# Designing a minibinder for the acetolactate synthase small subunit

The target is the acetolactate synthase small subunit from Eubacteriales, or possibly one domain of it.

Target sequence: MQEYVLSVKVANNEGVLLRVSSLFSRRCFNIKSLNAAETEVPEVSRLTIVVAGDLKVLEQIKNQLMKLHDVKEVKILTDAVCREHVIVRAGRSVEDRRGIVEVANLFRAKSVDIAEDSIMLELTGKPEKIDSFISLLKPFGIVKMVRSGISALERD

Starting binder sequence: MSISRFLAALSDFREKADVESYSLRLESRRVEDDDGDPRTVYRLSVSLRYKDGDDYKDAELSLPLTDRREALAAFFAAFDLLR

In silico complex, binder last:
């Protein structure tokens, strides 16, 4: 299933977020992640939405969002820098540590906390790199994990 | 924890702490229920960085959710509270 990134700039005005929420609730079924953050303009926020599904449906959502007064920009990102951050603790036993270190080295992940039978690692990269990293850690056991969601900006 | 309690805790934290930055996210995962059938679950997360005197400290709130409409509503309600 194809994934797409939608970037939406919204002004921080009354009621706009309720209208945006309603649009996503009715139309977009396969939301993988949503991220909200400030922009370089203090009263403008950016929503980054990763969806899996049909581009035709996504274009309909884009057009509907653009009709809202306080939505300043909507882009479907086709050539974008995407980054995701993960912190994961992996390992079940002392024997697992060697394999975990090998995976960390392959991905250039940082060891941020080392215990007797597990290692906490962090990695920033493209979402597919993060997926591969986690997939290779699964055989050693994932004790706990947090992913920060996807940040994306269109290239110039 | 419920959505109401999550939002109340977030609002209370915002009032009492000098928040410098936040990260708000909603993510979904496919899991299997007790019968092995696939279903989608959601996690709403907020990471906050705030000042405590001269030091910065971090706080996290997390809320697992199973309903898509509730998860989206909670995300946007939290976003409205944060800015």
């Amino acid at each position: 299933m194809q994934e797409y990134v939608l970037s939406v700039k919204v002004a921080n005005n009354e009621g706009v977020l309720l209208r945006v929420s309603s649009l996503f609730s009715r139309r977009c079924f396969n939301i993988k992640s949503l991220n909200a953050a400030e922009t370089e303009v203090p009263e403008v926020s950016r929503l980054t939405i990763v969806v899996a599904g049909d581009l035709k449906v996504l274009e309909q959502i884009k057009n509907q969002l653009m009709k809202l007064h306080d939505v300043k920009e909507v882009k479907i990102l086709t050539d974008a820098v995407c980054r995701e951050h993960v912190i994961v603790r992996a390992g079940r036993s002392v024997e697992d540590r060697r394999g975990i270190v090998e995976v960390a080295n392959l991905f250039r992940a940082k060891s941020v906390d080392i215990a007797e039978d597990s290692i906490m690692l962090e990695l920033t990269g493209k979402p597919e790199k993060i997926d591969s990293f986690i997939s290779l850690l699964k055989p050693f056991g994932i004790v706990k994990m947090v992913r920060s969601g996807i940040s994306a900006l269109e290239r110039d | 924890m419920s959505i109401s309690r999550f939002l109340a805790a977030l609002s209370d934290f915002r009032e009492k702490a000098d928040v410098e930055s936040y990260s708000l996210r909603l993510e979904s995962r496919r899991v299997e229920d007790d019968d092995g059938d696939p279903r989608t679950v959601y996690r709403l997360s907020v990471s906050l960085r705030y000042k405590d005197g001269d030091d910065y400290k971090d706080a996290e709130l997390s809320l697992p959710l199973t309903d898509r409409r509730e998860a989206l509503a909670a995300f946007f309600a939290a976003f409205d509270l944060l800015r």

All structures here come from computer models, and every effect on binding is predicted from those models rather than measured.

## The second helix and the first strand

The first mutant is D80M. D80, in the binder's second helix, only grazes the target's L17. Does this mutant show enhanced affinity over the starting design?

Yes, predicted affinity is enhanced. M80 rests against the target's E14, L17 and L18. A long, flexible, nonpolar side chain probably covers these helical leucines in a way that a short, charged aspartate cannot. D80M is kept, and this mutant becomes the incumbent, the best design so far.

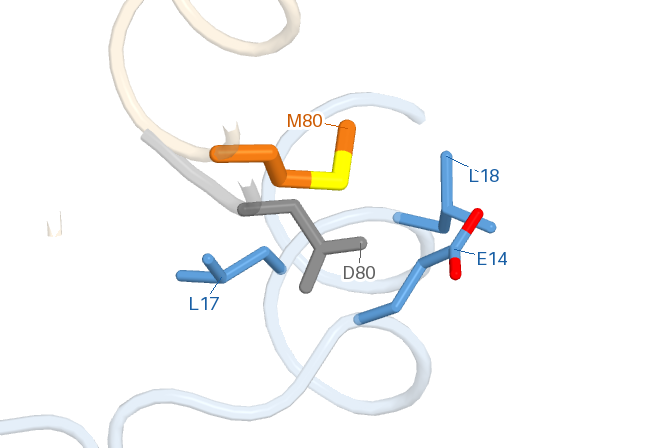
D80M beside the target's E14, L17 and L18, with the old side chain in gray, the new one in orange and target residues in blue. Only one of the repeated predictions is pictured each time, with dashes for its possible hydrogen bonds; a bond that most other predictions lack is treated as absent in the text.

L26, in the binder's first strand, shares a backbone hydrogen bond with the target's L34 and, in the starting model, lies against it too. What would you expect from L26R?

Expect far weaker binding. Modelling finds no convincing way to dock this mutant, so there are no new contacts to read. The likely problem is a charge placed in nonpolar surroundings. L26 stays.

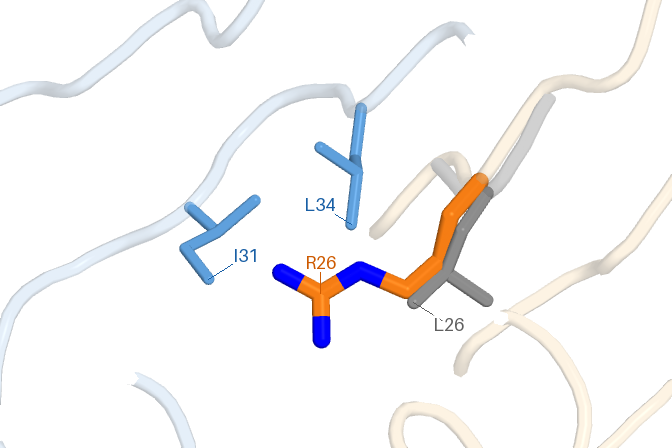
L26R laid onto the earlier design's pose, with the target's I31 and L34.

F75 reaches from the binder's second helix to the target's strand residues L34, N35, A36 and L47. Is the F75V mutant a weaker or stronger partner?

Much weaker, the prediction says, and again no reliable complex emerges. Valine is hydrophobic, but it is probably too short to fill the ring's space, and its branched shape is a poor fit for helices. F75 stays.

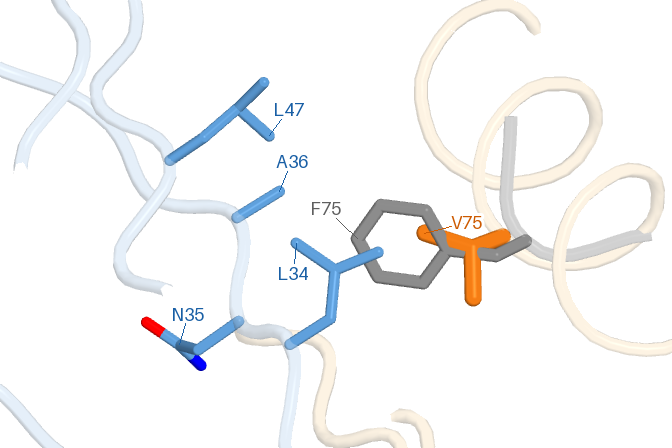
F75V laid onto the earlier design's pose, with the target's L34, N35, A36 and L47.

Methionine offers a longer side chain at the same spot, where the binder's F75 covers the target's L34 to A36 and L47. How does F75M look for binding?

Very poor: predicted binding deteriorates sharply, and the placement of the binder is uncertain. Together with valine, this suggests that the site wants the broad, rigid shape of phenylalanine as well as its nonpolar character. The incumbent stands.

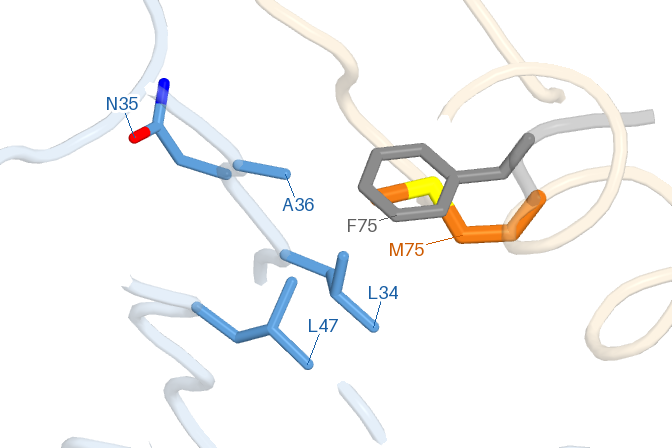
F75M with the target's L34, N35, A36 and L47.

R25, in the binder's first strand, forms a salt bridge with the target's E84 and leans on G149 and the similarly charged R147. Does R25N enhance affinity over the incumbent?

Yes, computed affinity improves. N25 hydrogen bonds to the target's S33 and settles against the loop residues S148 and G149. The binder's S23 also gains a hydrogen bond to the target's N35, although the binder's E27 now lies close to another acid, the target's E84. A compact, neutral side chain may fit better here and ease the repulsion from R147, enough to outweigh the lost salt bridge. R25N is carried forward.

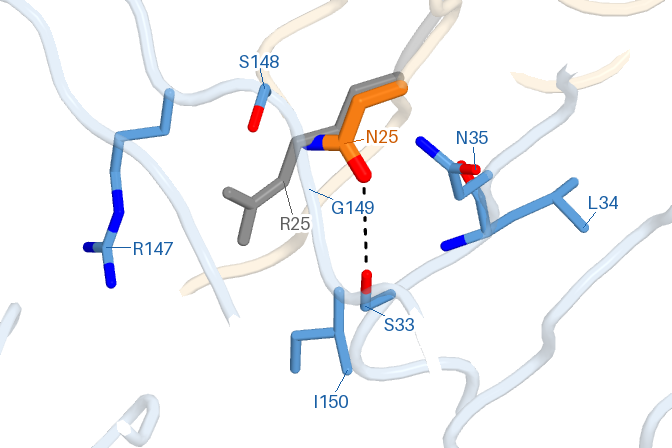
R25N with the target's S33 to N35 and R147 to I150.

The next mutant combines L72I and F76L in the binder's second helix. L72 lightly brushes the target's S21, F24, S25, I31 and L34, while F76 presses on V20, S21, F24 and L34. What would you expect from the pair?

Expect a large loss of binding. I72 meets the target's S21 and I31, and L76 meets L17 and S21, no longer lying against V20, F24 or L34. The binder's M80 also loses the target's L18. Removing the ring plausibly leaves this nonpolar patch underfilled, but the mutant cannot separate the two substitutions. Neither is kept.

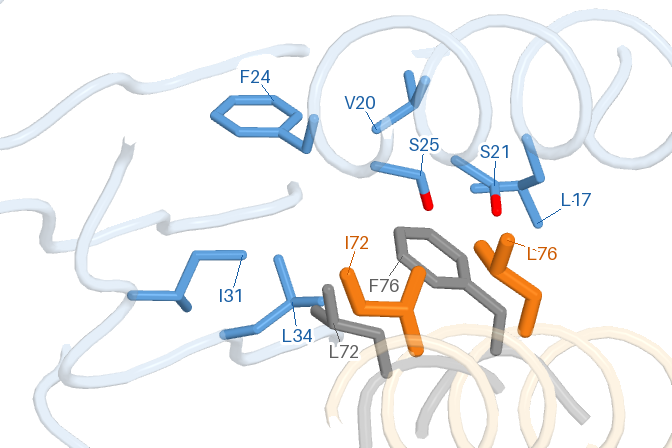
F76L and L72I with the target's L17, V20, S21, F24, S25, I31 and L34.

S28, in the binder's first strand, hydrogen bonds to the backbone of the target's I31 and pairs its own backbone with K32. Does S28P make a weaker or stronger partner?

Weaker, according to the model. P28 still touches the target's I31 and K32, but the hydrogen bonds are gone. Proline has neither a hydroxyl nor a backbone NH to donate, which probably loosens this end of the strand pairing. S28 stays.

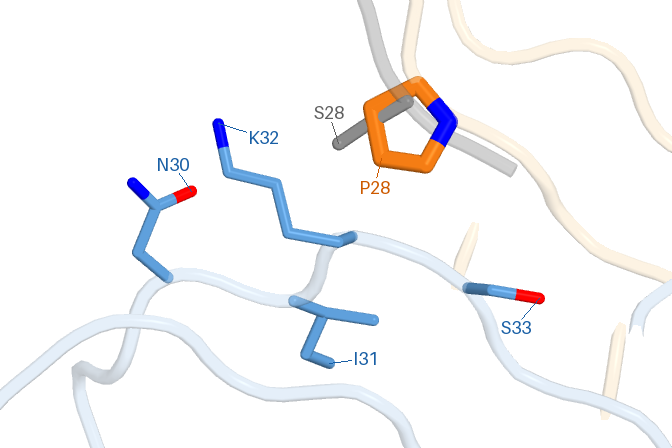
S28P with the target's N30, I31, K32 and S33.

F79, in the binder's second helix, sits among the target's L17, A36, S45 and L47. How does F79M look?

Unremarkable, with predicted binding about unchanged. M79 gives up the target's S45 but still reaches L17, A36 and L47. Keeping those nonpolar partners seems sufficient, so this position is more forgiving than 75, where the same swap is modelled as very costly. With nothing gained, F79 stays.

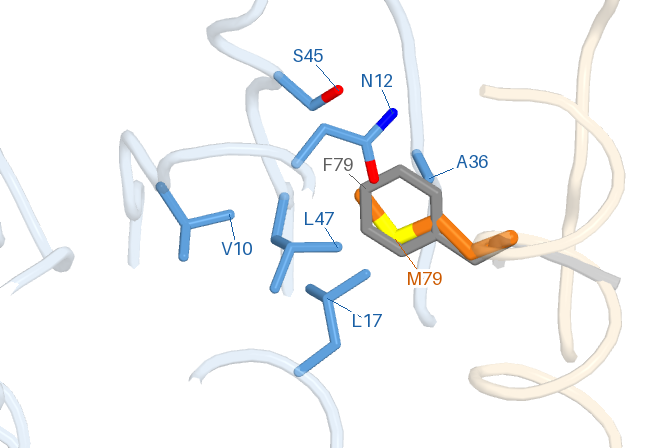
F79M with the target's V10, N12, L17, A36, S45 and L47.

## Around the target's E84 and I31

Now E27R in the binder's first strand is paired with L72I in its second helix. E27 forms a salt bridge with the target's R147 but sits near the like-charged E84, and L72 only skims the region around the target's F24 and I31. Does this mutant show enhanced affinity?

Yes, enhanced in the prediction. R27 reverses the charge pattern, bridging to the target's E84 while lying against the like-charged R147, and I72 fits against the target's F24 and I31. Either could be responsible. Since the binder loses a similar arginine arrangement in R25N and also improves, the salt bridge alone is a doubtful explanation. The result does show that I72 can be accommodated, which casts suspicion on F76L in the earlier pair. Both E27R and L72I join the incumbent.

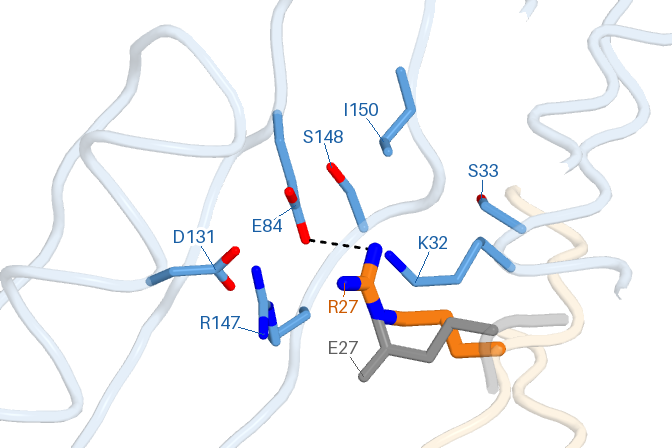
E27R with the target's K32, S33, E84, D131, R147, S148 and I150.

In the new incumbent, the binder's L26 holds the target's L34 through both a backbone hydrogen bond and side-chain contact. What should we expect from L26N?

Expect much weaker binding. N26 preserves the backbone bond but no longer nestles against the target's L34. Strand pairing alone is apparently not enough: like arginine, asparagine puts a polar group where a nonpolar one seems to be needed. L26 stays.

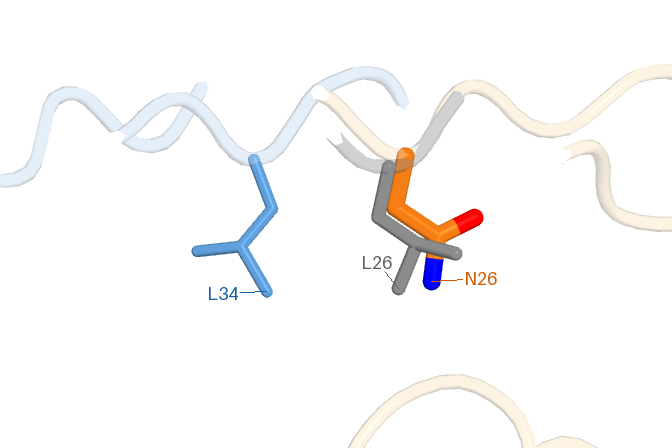
L26N beside the target's L34.

A73, in the binder's second helix, makes only glancing contact with the target's S21. Is A73E a weaker or stronger partner?

Apparently neither, as predicted binding hardly moves. E73 just brushes the target's S21 and S25. The position probably lies at the rim, where a charge can stay in water without contributing much. A73 is retained.

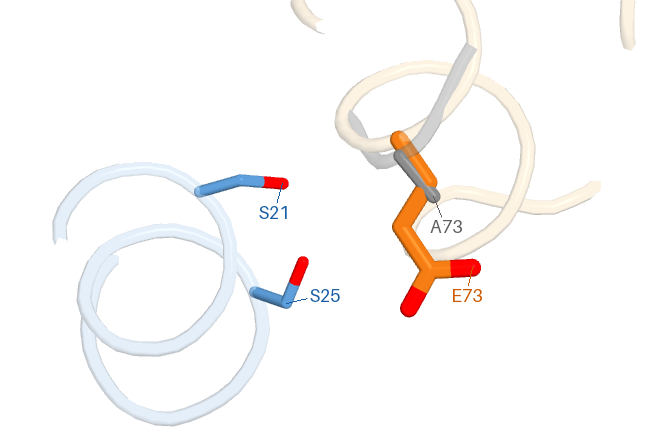
A73E near the target's S21 and S25.

Back in the first strand, the binder's L26 pairs with and rests on the target's L34. How does L26M look for binding?

Neutral, with modelled binding much the same. M26 keeps the backbone bond and the side-chain contact with the target's L34, and it also reaches I31. Set beside arginine and asparagine, this suggests that position 26 needs a sizeable nonpolar side chain, with some freedom in shape. The extra reach brings no clear gain, so L26 remains.

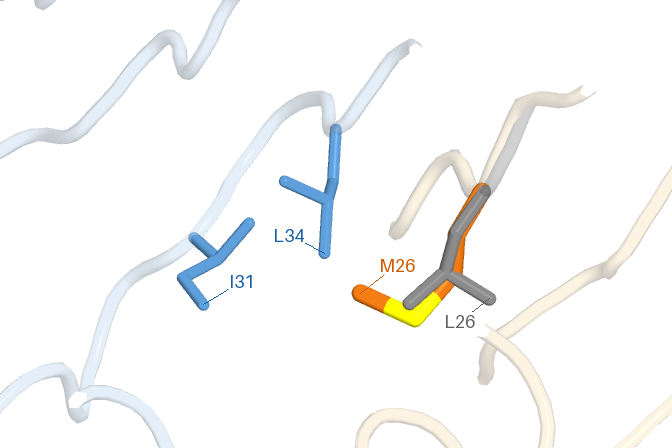
L26M with the target's I31 and L34.

## The target's N12 loop and the strands nearby

R83, the binder's C-terminal residue, lies against the target's N12 and hydrogen bonds to its backbone. Does R83S enhance affinity over the incumbent?

No, predicted affinity is comparable. S83 still touches the target's N12 but loses the hydrogen bond. An exposed bond at a chain end probably adds little, since water can replace it. R83 stays.

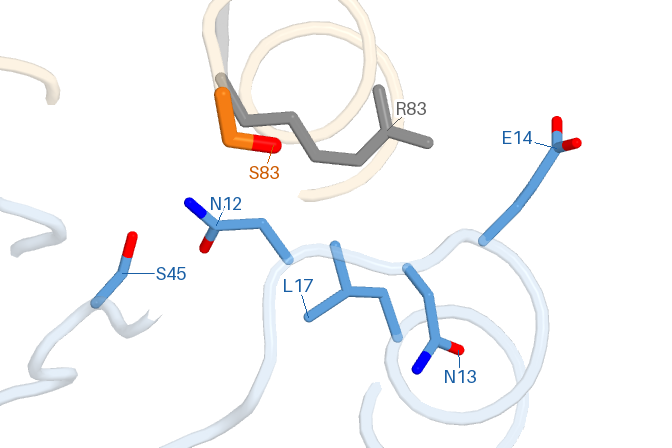
R83S with the target's N12, N13, E14, L17 and S45.

R69Y and F75I arrive together in the binder's second helix. R69 is only loosely in touch with the target's S25 and R26, whereas F75 spans L34, N35, A36 and L47. What would you expect?

Expect weaker binding. Y69 settles on the target's S25, but I75 retains only L34 of the ring's partners, and the binder's L26 loses its side-chain contact with that residue. The shrunken footprint at 75 is the likelier cause, in keeping with F75V and F75M, though R69Y is not tested alone. Both are dropped.

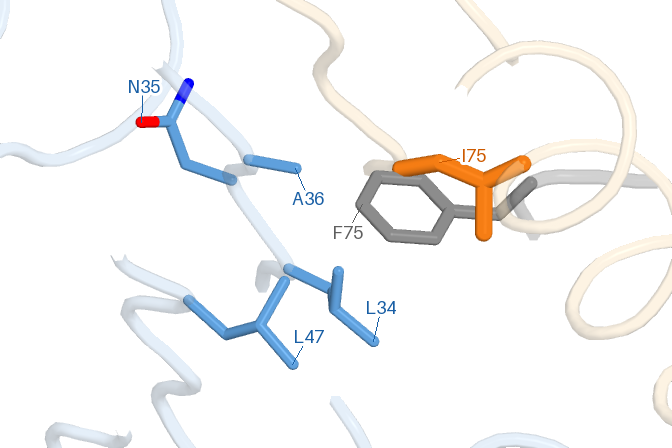
F75I with the target's L34, N35, A36 and L47.

Another mutant joins S23L in the binder's first strand with E60W in its third. S23 scarcely reaches the target's S148, and E60 scarcely reaches V146. Is this a weaker or stronger partner?

Neither, the model suggests. W60 lies against the target's V146, while L23 only skims N35, A36, A37 and S148. Added nonpolar bulk at these margins may be too exposed to help, or the two effects may cancel. The incumbent is unchanged.

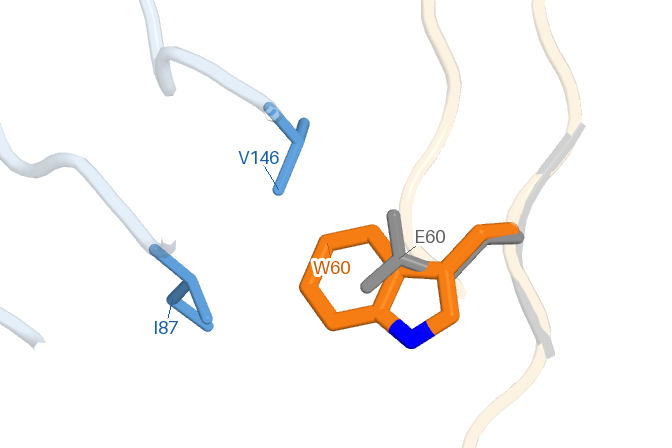
E60W with the target's I87 and V146.

R69K is paired with F75Y, replacing the binder's arginine at the fringe of the target's S25 and R26 and its ring on L34 to A36 and L47. How do these conservative substitutions look?

Very poor, with a steep fall in predicted binding. K69 remains barely in contact with the target's S25. Y75 touches the target's L34 and hydrogen bonds to the backbone of A36, but loses the ring's close fit against N35, A36 and L47. Making room for the hydroxyl may displace the ring, although a contribution from R69K cannot be excluded. Neither is kept.

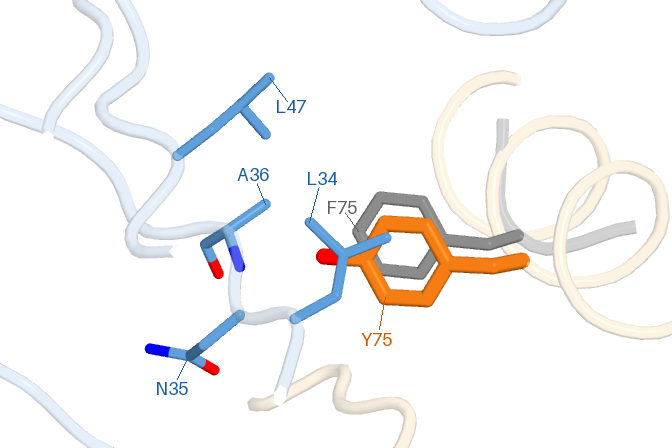
F75Y with the target's L34, N35, A36 and L47.

L24, in the binder's first strand, makes a backbone hydrogen bond with the target's A36. Does L24W show enhanced affinity?

No, predicted affinity is diminished. W24 leans on the target's A36, but the backbone bond disappears. The bulky indole probably pushes the strands apart, and the new contact does not compensate. L24 stays.

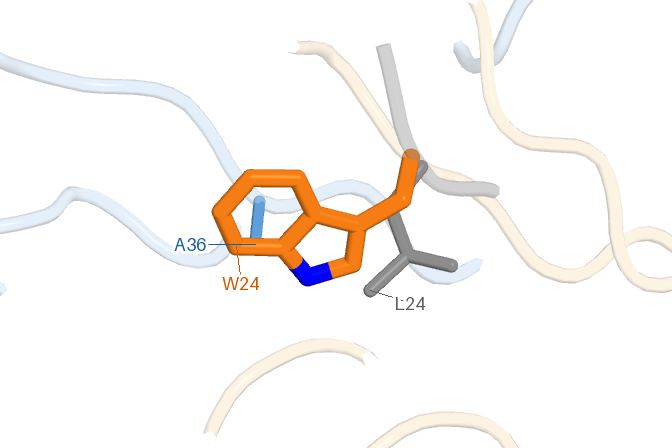
L24W beside the target's A36.

## The interface as a whole

The best design carries R25N, E27R, L72I and D80M. It is predicted to bind far better than the start, and its interface is modelled with confidence.

Final binder sequence: MSISRFLAALSDFREKADVESYSLNLRSRRVEDDDGDPRTVYRLSVSLRYKDGDDYKDAELSLPLTDRREAIAAFFAAFMLLR

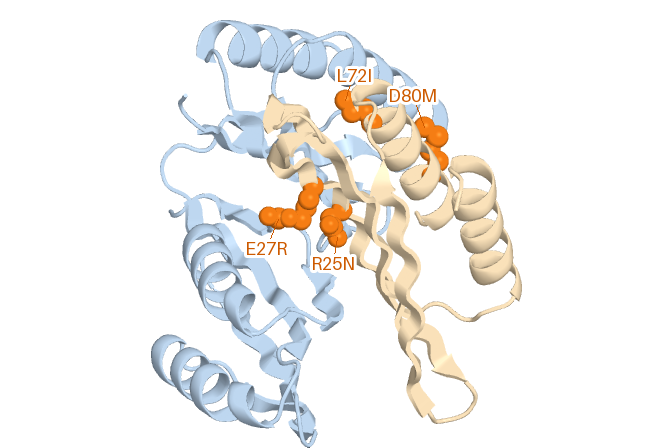
The whole final complex, with the target in pale blue, the binder in pale orange and side chains that differ from the start as orange spheres.

The predictions favor a binder that pairs a strand with the target and lays a nonpolar helix face beside it. The binder's L24, L26 and S28 make backbone bonds to the target's A36, L34 and K32, respectively. Position 26 needs a nonpolar side chain such as leucine or methionine, with charged or polar ones best avoided, as are tryptophan at 24 and proline at 28. Compact, neutral asparagine is preferred to arginine at 25, beside the target's S148 and G149.

On the binder's helix, the models favor phenylalanine at 75 over every alternative tried, and probably also at 76, against the target's V20, S21 and F24. Position 79 accepts phenylalanine or methionine, and methionine is preferred to aspartate at 80, over the target's L17 and L18. The binder's R27, facing the target's E84, and its I72, on the target's F24 and I31, are supported as a pair. The substitutions tried at binder positions 23, 60, 73 and 83 change little, so the predictions give priority to intact strand pairing and a well-filled nonpolar core over extra contacts at the rim.